# Swapping residues in a minibinder against UPF0102 protein B7Z04_06480

The target is UPF0102 protein B7Z04_06480 from Rhodobacterales.

Target sequence: MPFDFVSTPVQRSRSARGRRNHHSGHAAEGSVARHYESRGIAICARNWRGATGEIDLIGRDGDVVVFVEVKQSRTHDLAASHLSRAQVGRIFATVDEFLAGEPEGLLTDVRIDLALVDGQGRIDVVENAFAG

Starting binder: STEEQMLAFVETKLARRPELSPEEFQRKLEKKAAIYAQALVLTGEAKGNPTADDVLAWLSREVAAQ

A model of the two together, with the target as the first chain:
């Protein structure tokens, strides 16, 4: 085998139960949506909810579905530091939930970006932040 | 889990295969391998830090097993 999986950890999905207190805010997500649209990527969904989590923005660039996680903090570095292992796992699972409704299903080409918004509203996009 | 998602992808490829050229199939497989490699590293679900090539080899073996 080219690698081994870690022995199955017990999944305790309690962290998403009470609240999804990501402070991306409507203003920050709106600014990020306009940022993508100005570059020819139409935003087709906001705050899309699956069974396991949410995706802040979903856009389309031709046949590629672009998933965007929006993080806001005083600086771009602080915004990036807010991403936990559990949150990453939920993002990947939620992406696959969305893809199940696409014509090509899980074969659909995807891009997963991280949009960082600082305290002055400046946007820095890390394209393919979770894979290329 | 990422392993479950990788297995679901393999099943989808085999069950819902449109007439993809071998080149398109390989490109989609390579693209997914890069995504899953990053997922495995970021979630800690794999021993070590599998590369995109490691995951590609894994997916290729699973596809070939059927």
């Amino acid at each position: 085998m080219p690698f081994d999986f870690v022995s199955t950890p017990v999944q305790r999905s309690r962290s998403a139960r009470g609240r999804r207190n990501h402070h991306s805010g409507h203003a920050a997500e709106g600014s990020v949506a306009r940022h993508y649209e100005s570059r020819g990527i139409a935003i087709c969904a906001r705050n899309w909810r699956g069974a396991t989590g949410e995706i802040d923005l979903i856009g389309r660039d031709g046949d590629v579905v672009v998933f965007v996680e929006v993080k806001q903090s005083r600086t771009h570095d602080l915004a990036a530091s807010h991403l936990s292992r559990a949150q990453v796992g939920r993002i990947f699972a939620t992406v696959d939930e969305f893809l199940a409704g696409e014509p090509e299903g899980l074969l659909t080409d995807v891009r997963i970006d991280l949009a960082l918004v600082d305290g002055q509203g400046r946007i820095d996009v890390v394209e393919n932040a979770f894979a290329g | 889990s990422t392993e479950e998602q990788m297995l679901a992808f393999v099943e989808t490829k085999l069950a819902r295969r449109p007439e993809l050229s071998p080149e398109e199939f390989q490109r989609k497989l390579e693209k997914k391998a890069a995504i899953y490699a990053q997922a495995l590293v970021l979630t800690g679900e794999a021993k070590g830090n599998p590369t995109a090539d490691d995951v590609l080899a894994w997916l290729s073996r699973e596809v070939a097993a059927q």

All structures and outcomes here come from computational predictions of the interface, not from measurements.

## K32R

The binder's K32, in helix 2, hydrogen-bonds to the backbone of target L106. Introducing K32R raises predicted affinity over the starting design, our first reference.

Arginine keeps that bond and adds a salt bridge to target D96, probably because its longer, branched tip can reach both partners. Binder Q5 also gains hydrogen bonds, though a few contacts with the target's N-terminus disappear. This mutant becomes the reference.

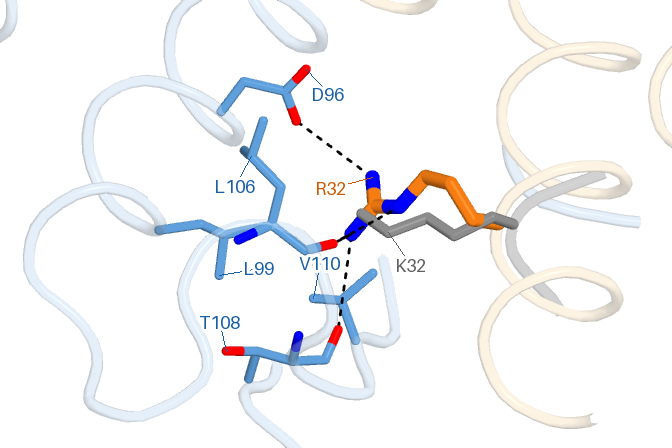
K32R near target D96 and L106, with the old side chain gray, the new one orange and target residues blue. In every panel, a dashed line is a polar contact in that particular model; the discussion ignores those that don't recur across predictions.

## F9I/K28N

Binder F9 rests against target L106 and L107, while binder K28 forms salt bridges with target E104 and D109 and hydrogen-bonds to the L107 backbone. The binder bearing F9I/K28N is predicted to underperform the reference by a wide margin.

No reliable binding arrangement emerges. Asparagine lacks lysine's charge and reach, a plausible cause, but the missing aromatic ring may matter too.

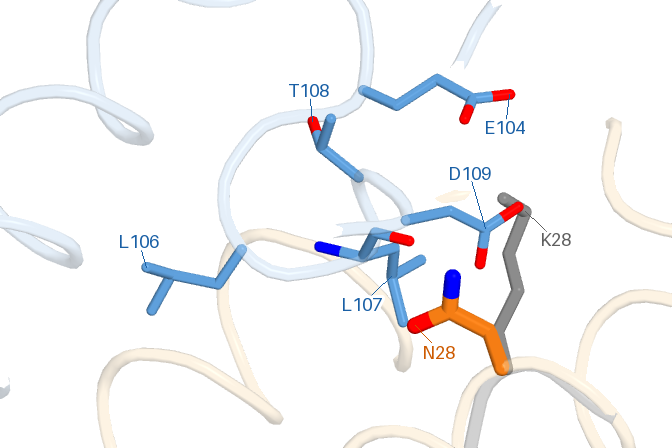
K28N overlaid on the reference pose, beside target E104, L107 and D109.

## R17K/T43W

In the binder, loop residue R17 touches target L107, and T43 in helix 2 meets target V88. Against the reference, R17K/T43W is predicted to make a much poorer binder.

The mutant cannot be placed on the target with confidence. R17K preserves the charge, so the bulk of tryptophan is the likelier problem, although neither swap is tested alone.

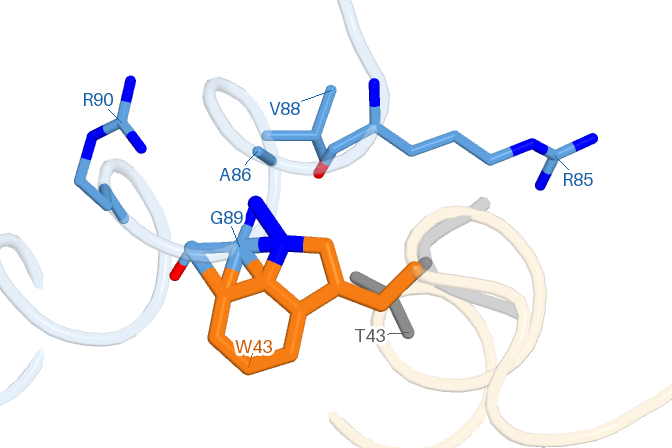
T43W with target R85, V88 and G89.

## K13F/Q38R

Binder K13 lies in a loop against target L107, and Q38 in helix 2 contacts target F130 and A131. Within the binder, the K13F/Q38R change sharply decreases predicted affinity.

Both new residues keep those neighbors, and F13 also reaches target E104. However, the binder shifts, losing hydrogen bonds from its Q5 and K28. That disturbance may outweigh the added nonpolar contact.

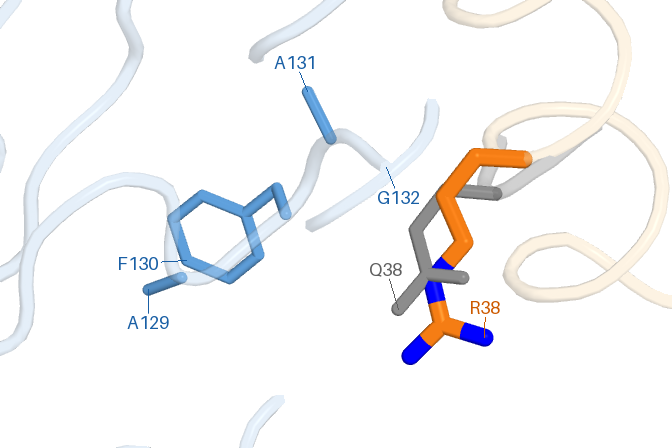
Q38R alongside target F130 and A131.

## R61E

Consider R61E, at a position in binder helix 3 that has no consistent target partner in the current reference. Predicted affinity is greatly lowered.

The model no longer settles on a binding arrangement. Extra negative charge might be unwelcome against a site with several acidic residues, but direct contacts do not explain the result.

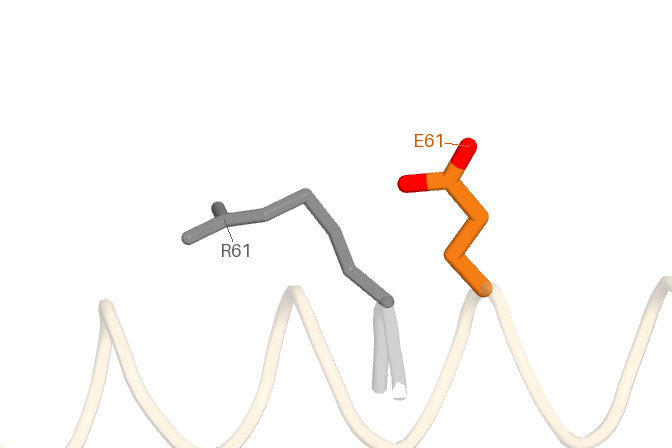
R61E, with no target residue near enough to draw.

## Q5L/I35Y

Q5, in binder helix 1, hydrogen-bonds to target D96 and the F92 backbone, while I35 in helix 2 touches target F92 and A131. Introducing Q5L/I35Y raises the binder's predicted affinity.

L5 now lies against target F92 and A93. Y35 takes over both of Q5's hydrogen-bond partners and nestles among target F92, V95, D96 and V110. The swaps look complementary, with tyrosine doing the polar work and leucine adding nonpolar surface, though their shares cannot be separated. Both enter the reference.

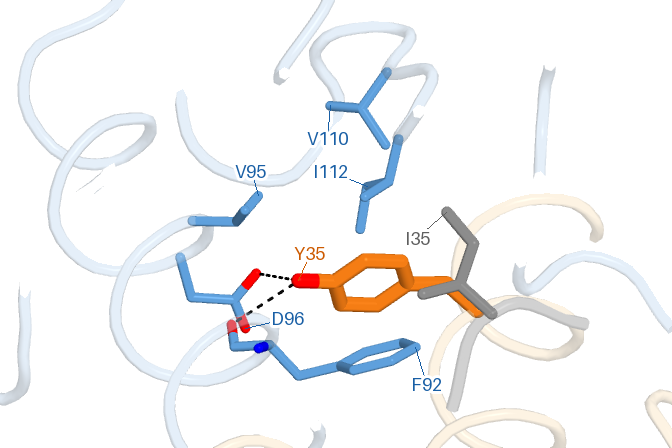
I35Y among target F92, V95, D96 and V110, with the earlier binder overlaid on the new pose.

## A39V

A39, in binder helix 2, sits against target F92. The binder bearing A39V falls far short of the reference in the prediction.

Valine still touches F92, but binder L5 loses its contact with that ring, and the salt bridge from binder R27 to target D109 breaks. There seems to be too little room here for a branched side chain.

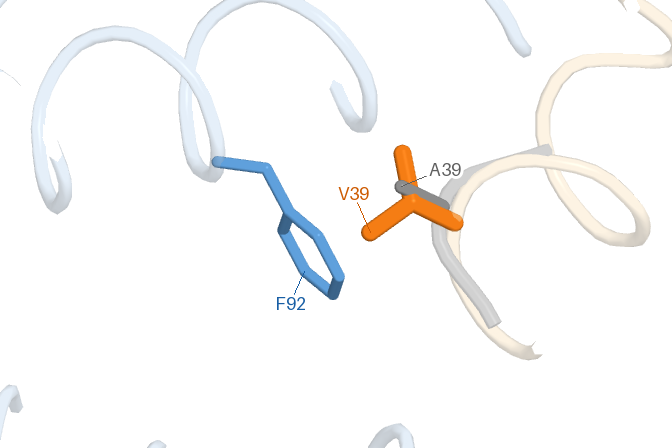
A39V facing target F92.

## K31R

K31, in binder helix 2, only grazes target D109. Against the reference, K31R is predicted to leave binding about the same.

Arginine does form a salt bridge with D109. Binder R27 and K28 already pair with that aspartate, so another partner may add little. The swap is not kept.

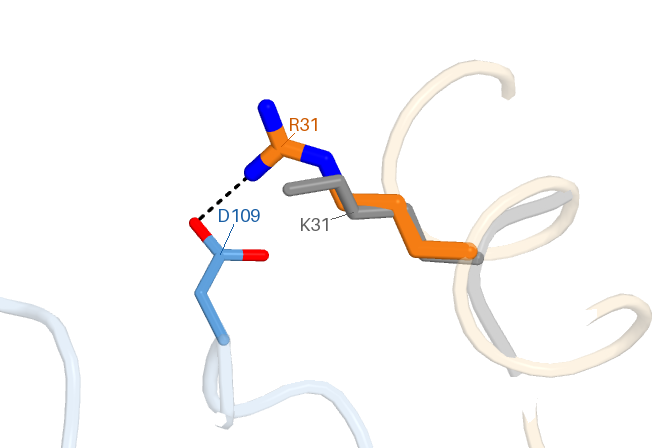
K31R next to target D109.

## Y36R

Y36, also in helix 2, hydrogen-bonds to target D96. Within the binder, the Y36R change greatly decreases computed affinity.

Arginine might look like a natural partner for aspartate, yet no dependable complex is predicted. It may repel the binder's nearby R32, or the tyrosine ring may be needed to support the local structure.

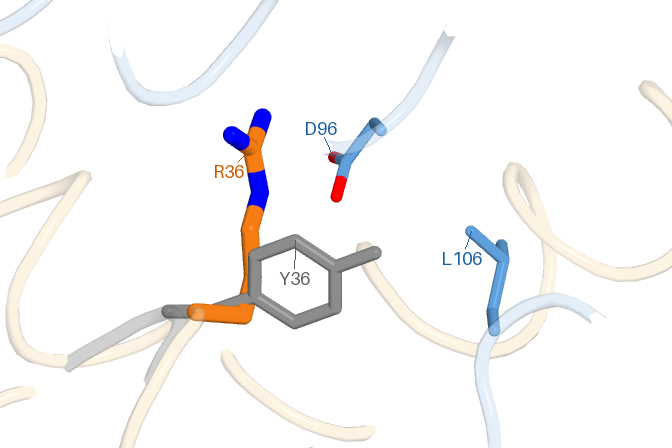
Y36R near target D96 and L106.

## E3R/L42F

Consider E3R/L42F. Binder E3, in helix 1, touches target F5, and L42 in helix 2 contacts target V88 and F130. Relative to the reference, predicted affinity is raised.

R3 still meets target F5. F42 keeps target F130 but gives up V88, while binder Q38 gains contact with target F92. Pairing aromatic rings may help, as may a more positive binder, but neither swap can claim the gain alone. Both are carried forward.

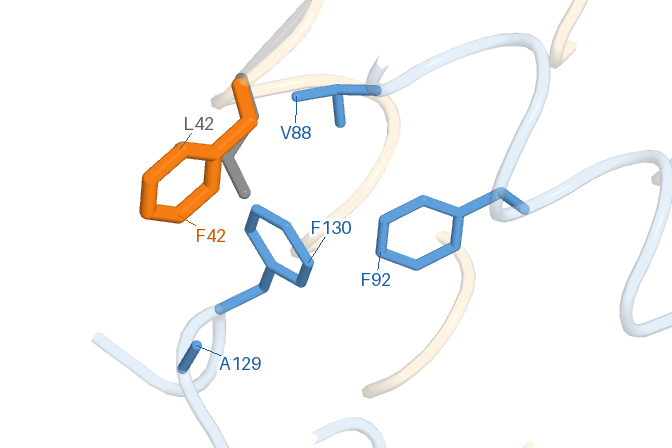
L42F with target V88, F92 and F130.

## Y35T

Binder Y35 hydrogen-bonds to target D96 and the F92 backbone, and also lies against V95 and V110. Introducing Y35T steeply lowers predicted affinity.

The binder's placement becomes uncertain. Threonine has a hydroxyl too, but it is probably too short to reach the same partners and has no ring to cover the nonpolar patch.

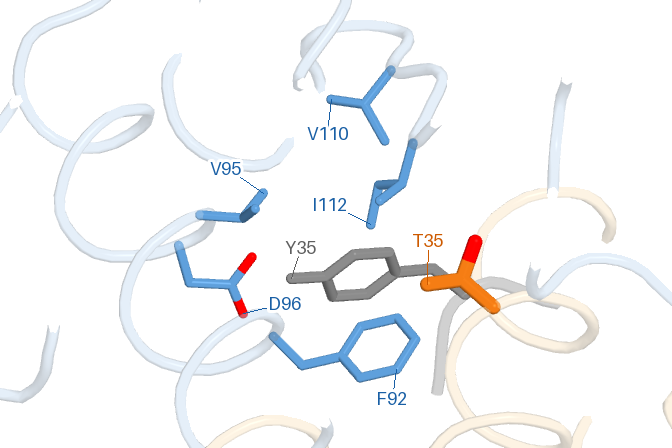
Y35T beside target F92, V95, D96 and V110.

## R32N/F42M

Binder R32 links target D96 and the L106 backbone, and binder F42 leans on target F130. The binder bearing R32N/F42M is predicted to perform far below the reference.

N32 hydrogen-bonds to the backbones of target L106 and L107 but cannot form the D96 salt bridge. M42 trades target F130 for V88 and F92, and binder R27 loses its salt bridge too. The lost charge pairs are a likely cost, though the methionine may contribute.

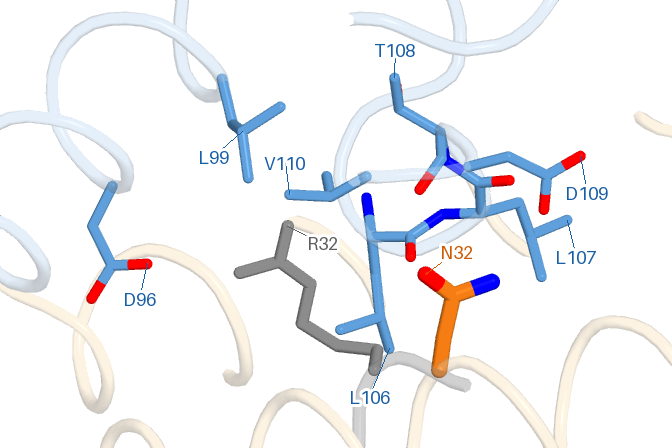
R32N near target D96, L106 and L107.

## L5F/F25R

Binder L5 contacts target F92 and A93, while F25 in helix 2 touches target L107. Against the reference, L5F/F25R is expected to give a much weaker binder.

The binder's new F5 lies along target A93, D96 and E97 instead of F92, and R25 finds no regular partner. Either could hurt, since one puts a greasy ring beside acidic residues and the other gives up a hydrophobic contact.

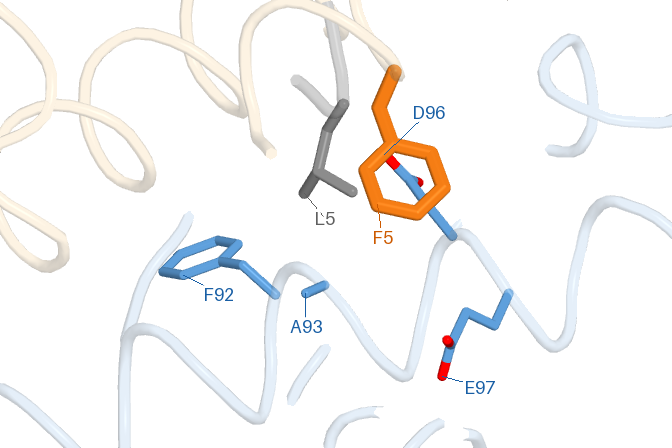
L5F with target F92, A93, D96 and E97.

## K28W

Binder K28 pairs with target E104 and D109 and hydrogen-bonds to the L107 backbone. Within the binder, the K28W change causes a large drop in predicted affinity.

As with the mutant containing K28N, no trustworthy complex emerges. Neither a small nor a large neutral residue can make those salt bridges, which suggests that the positive charge matters.

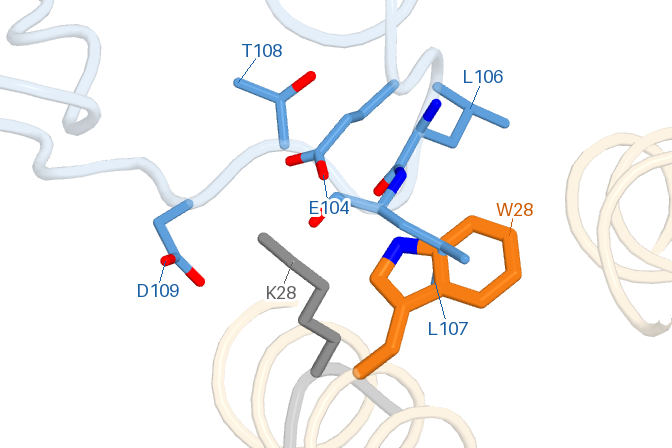
K28W overlaid on the reference pose, near target E104, L107 and D109.

## Y35H/V55N

Consider Y35H/V55N. Binder Y35 covers the patch around target F92 and D96, and V55 in helix 3 touches target F3. Relative to the reference, modelled affinity is far lower.

The prediction again fails to place the binder reliably. Histidine probably cannot match tyrosine's reach, echoing Y35T, while asparagine puts a polar group at a hydrophobic contact. Both may share the blame.

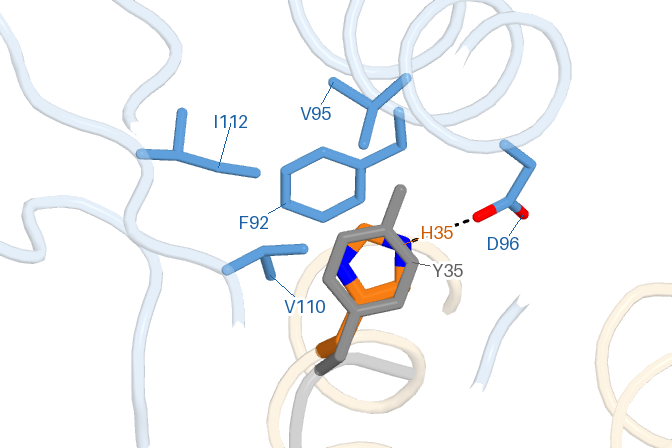
Y35H among target F92, V95, D96 and V110.

## R17H/G44W

Both positions lie in binder loops. R17 hydrogen-bonds to the backbone of target P103 and touches E104, while G44 just brushes target V6 and R85. Introducing R17H/G44W lowers predicted affinity substantially.

H17 contacts target L107 instead, and W44 makes no lasting contact. The lost hydrogen bond may matter, or the second loop may need glycine's flexibility.

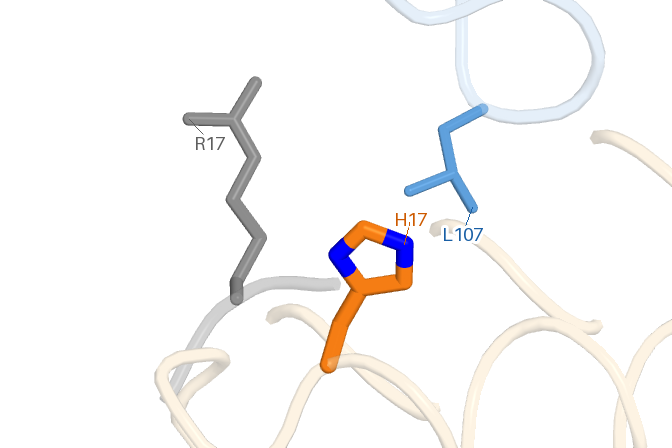
R17H beside target L107, with the earlier binder overlaid on the new pose.

## F25H/V55I

Binder F25 meets target L107, and binder V55 meets target F3. The binder bearing F25H/V55I is predicted to perform much like the reference.

H25 only skims L107, I55 keeps its contact with F3, and nearby contacts along the target's N-terminus reshuffle. Isoleucine preserves valine's nonpolar character, and close contact at position 25 may be dispensable, unless the two effects cancel. The reference stays.

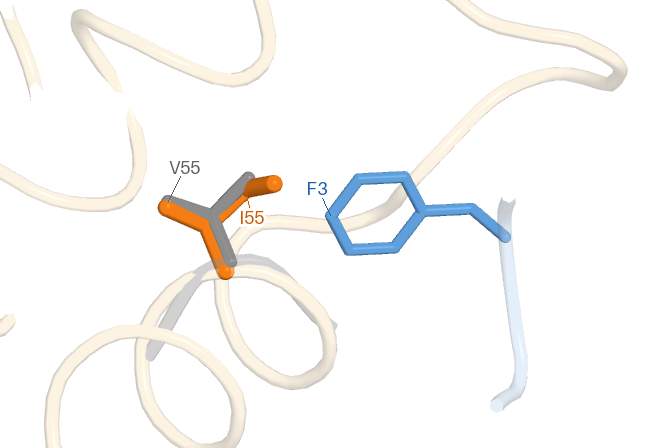
V55I against target F3.

## L5Q/F42L

These swaps restore two starting residues, replacing binder L5, which touches target F92 and A93, and binder F42, which touches target F130. Against the reference, L5Q/F42L is predicted to leave a far poorer binder.

Q5 regains its hydrogen bonds, and L42 contacts target V88, F92 and F130, but binder Y35, Q38 and T43 each lose some contact. Glutamine may compete with Y35 for the same partners. At least one of L5 and F42 appears to matter.

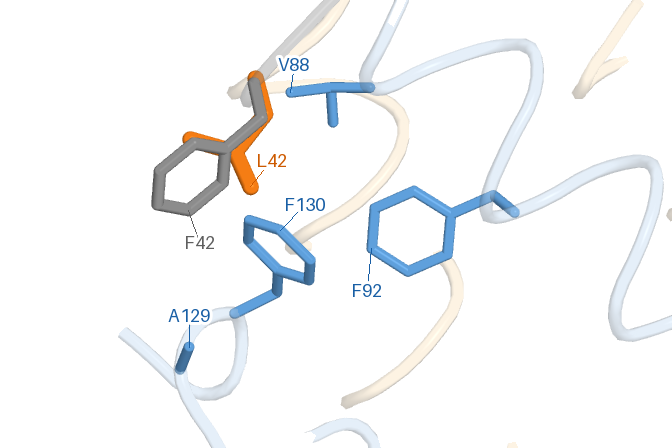
F42L near target V88, F92 and F130.

## E3R/Q5L/K32R/I35Y/L42F

The best design carries these five swaps. It is predicted to bind far better than the starting binder, through a confidently modelled interface.

Final sequence: STRELMLAFVETKLARRPELSPEEFQRKLEKRAAYYAQALVFTGEAKGNPTADDVLAWLSREVAAQ

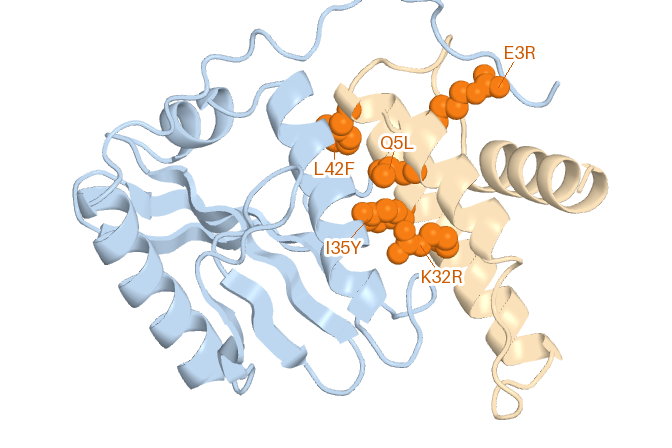
The final complex, with the target pale blue, the binder pale orange and the swapped side chains as orange spheres.

## What this target wants from a binder

The predictions favor an interface built around binder helix 2, with long, positive side chains facing the target's acidic residues: R27 and K28 at target D109, K28 also at E104, and R32 at D96. They favor tyrosine at position 35, which covers target F92, V95 and V110 while making hydrogen bonds, along with tyrosine at 36 and a small alanine at 39.

Around that core, they favor hydrophobic contacts. Binder L5 meets target F92, binder F42 meets target F130, and binder F9 meets target L106 and L107, though the evidence for each comes from paired swaps. Binder L40, V55 and W58 hold the target's N-terminal stretch around F3 and F5, helped by backbone hydrogen bonds from binder E45 and K47.

The predictions argue against removing the charge at 28 or 32, shortening 35 or enlarging 39, and against glutamate at 61. Positive charge is no general remedy, either: arginine adds no clear predicted benefit at 31 and is strongly disfavored at 36.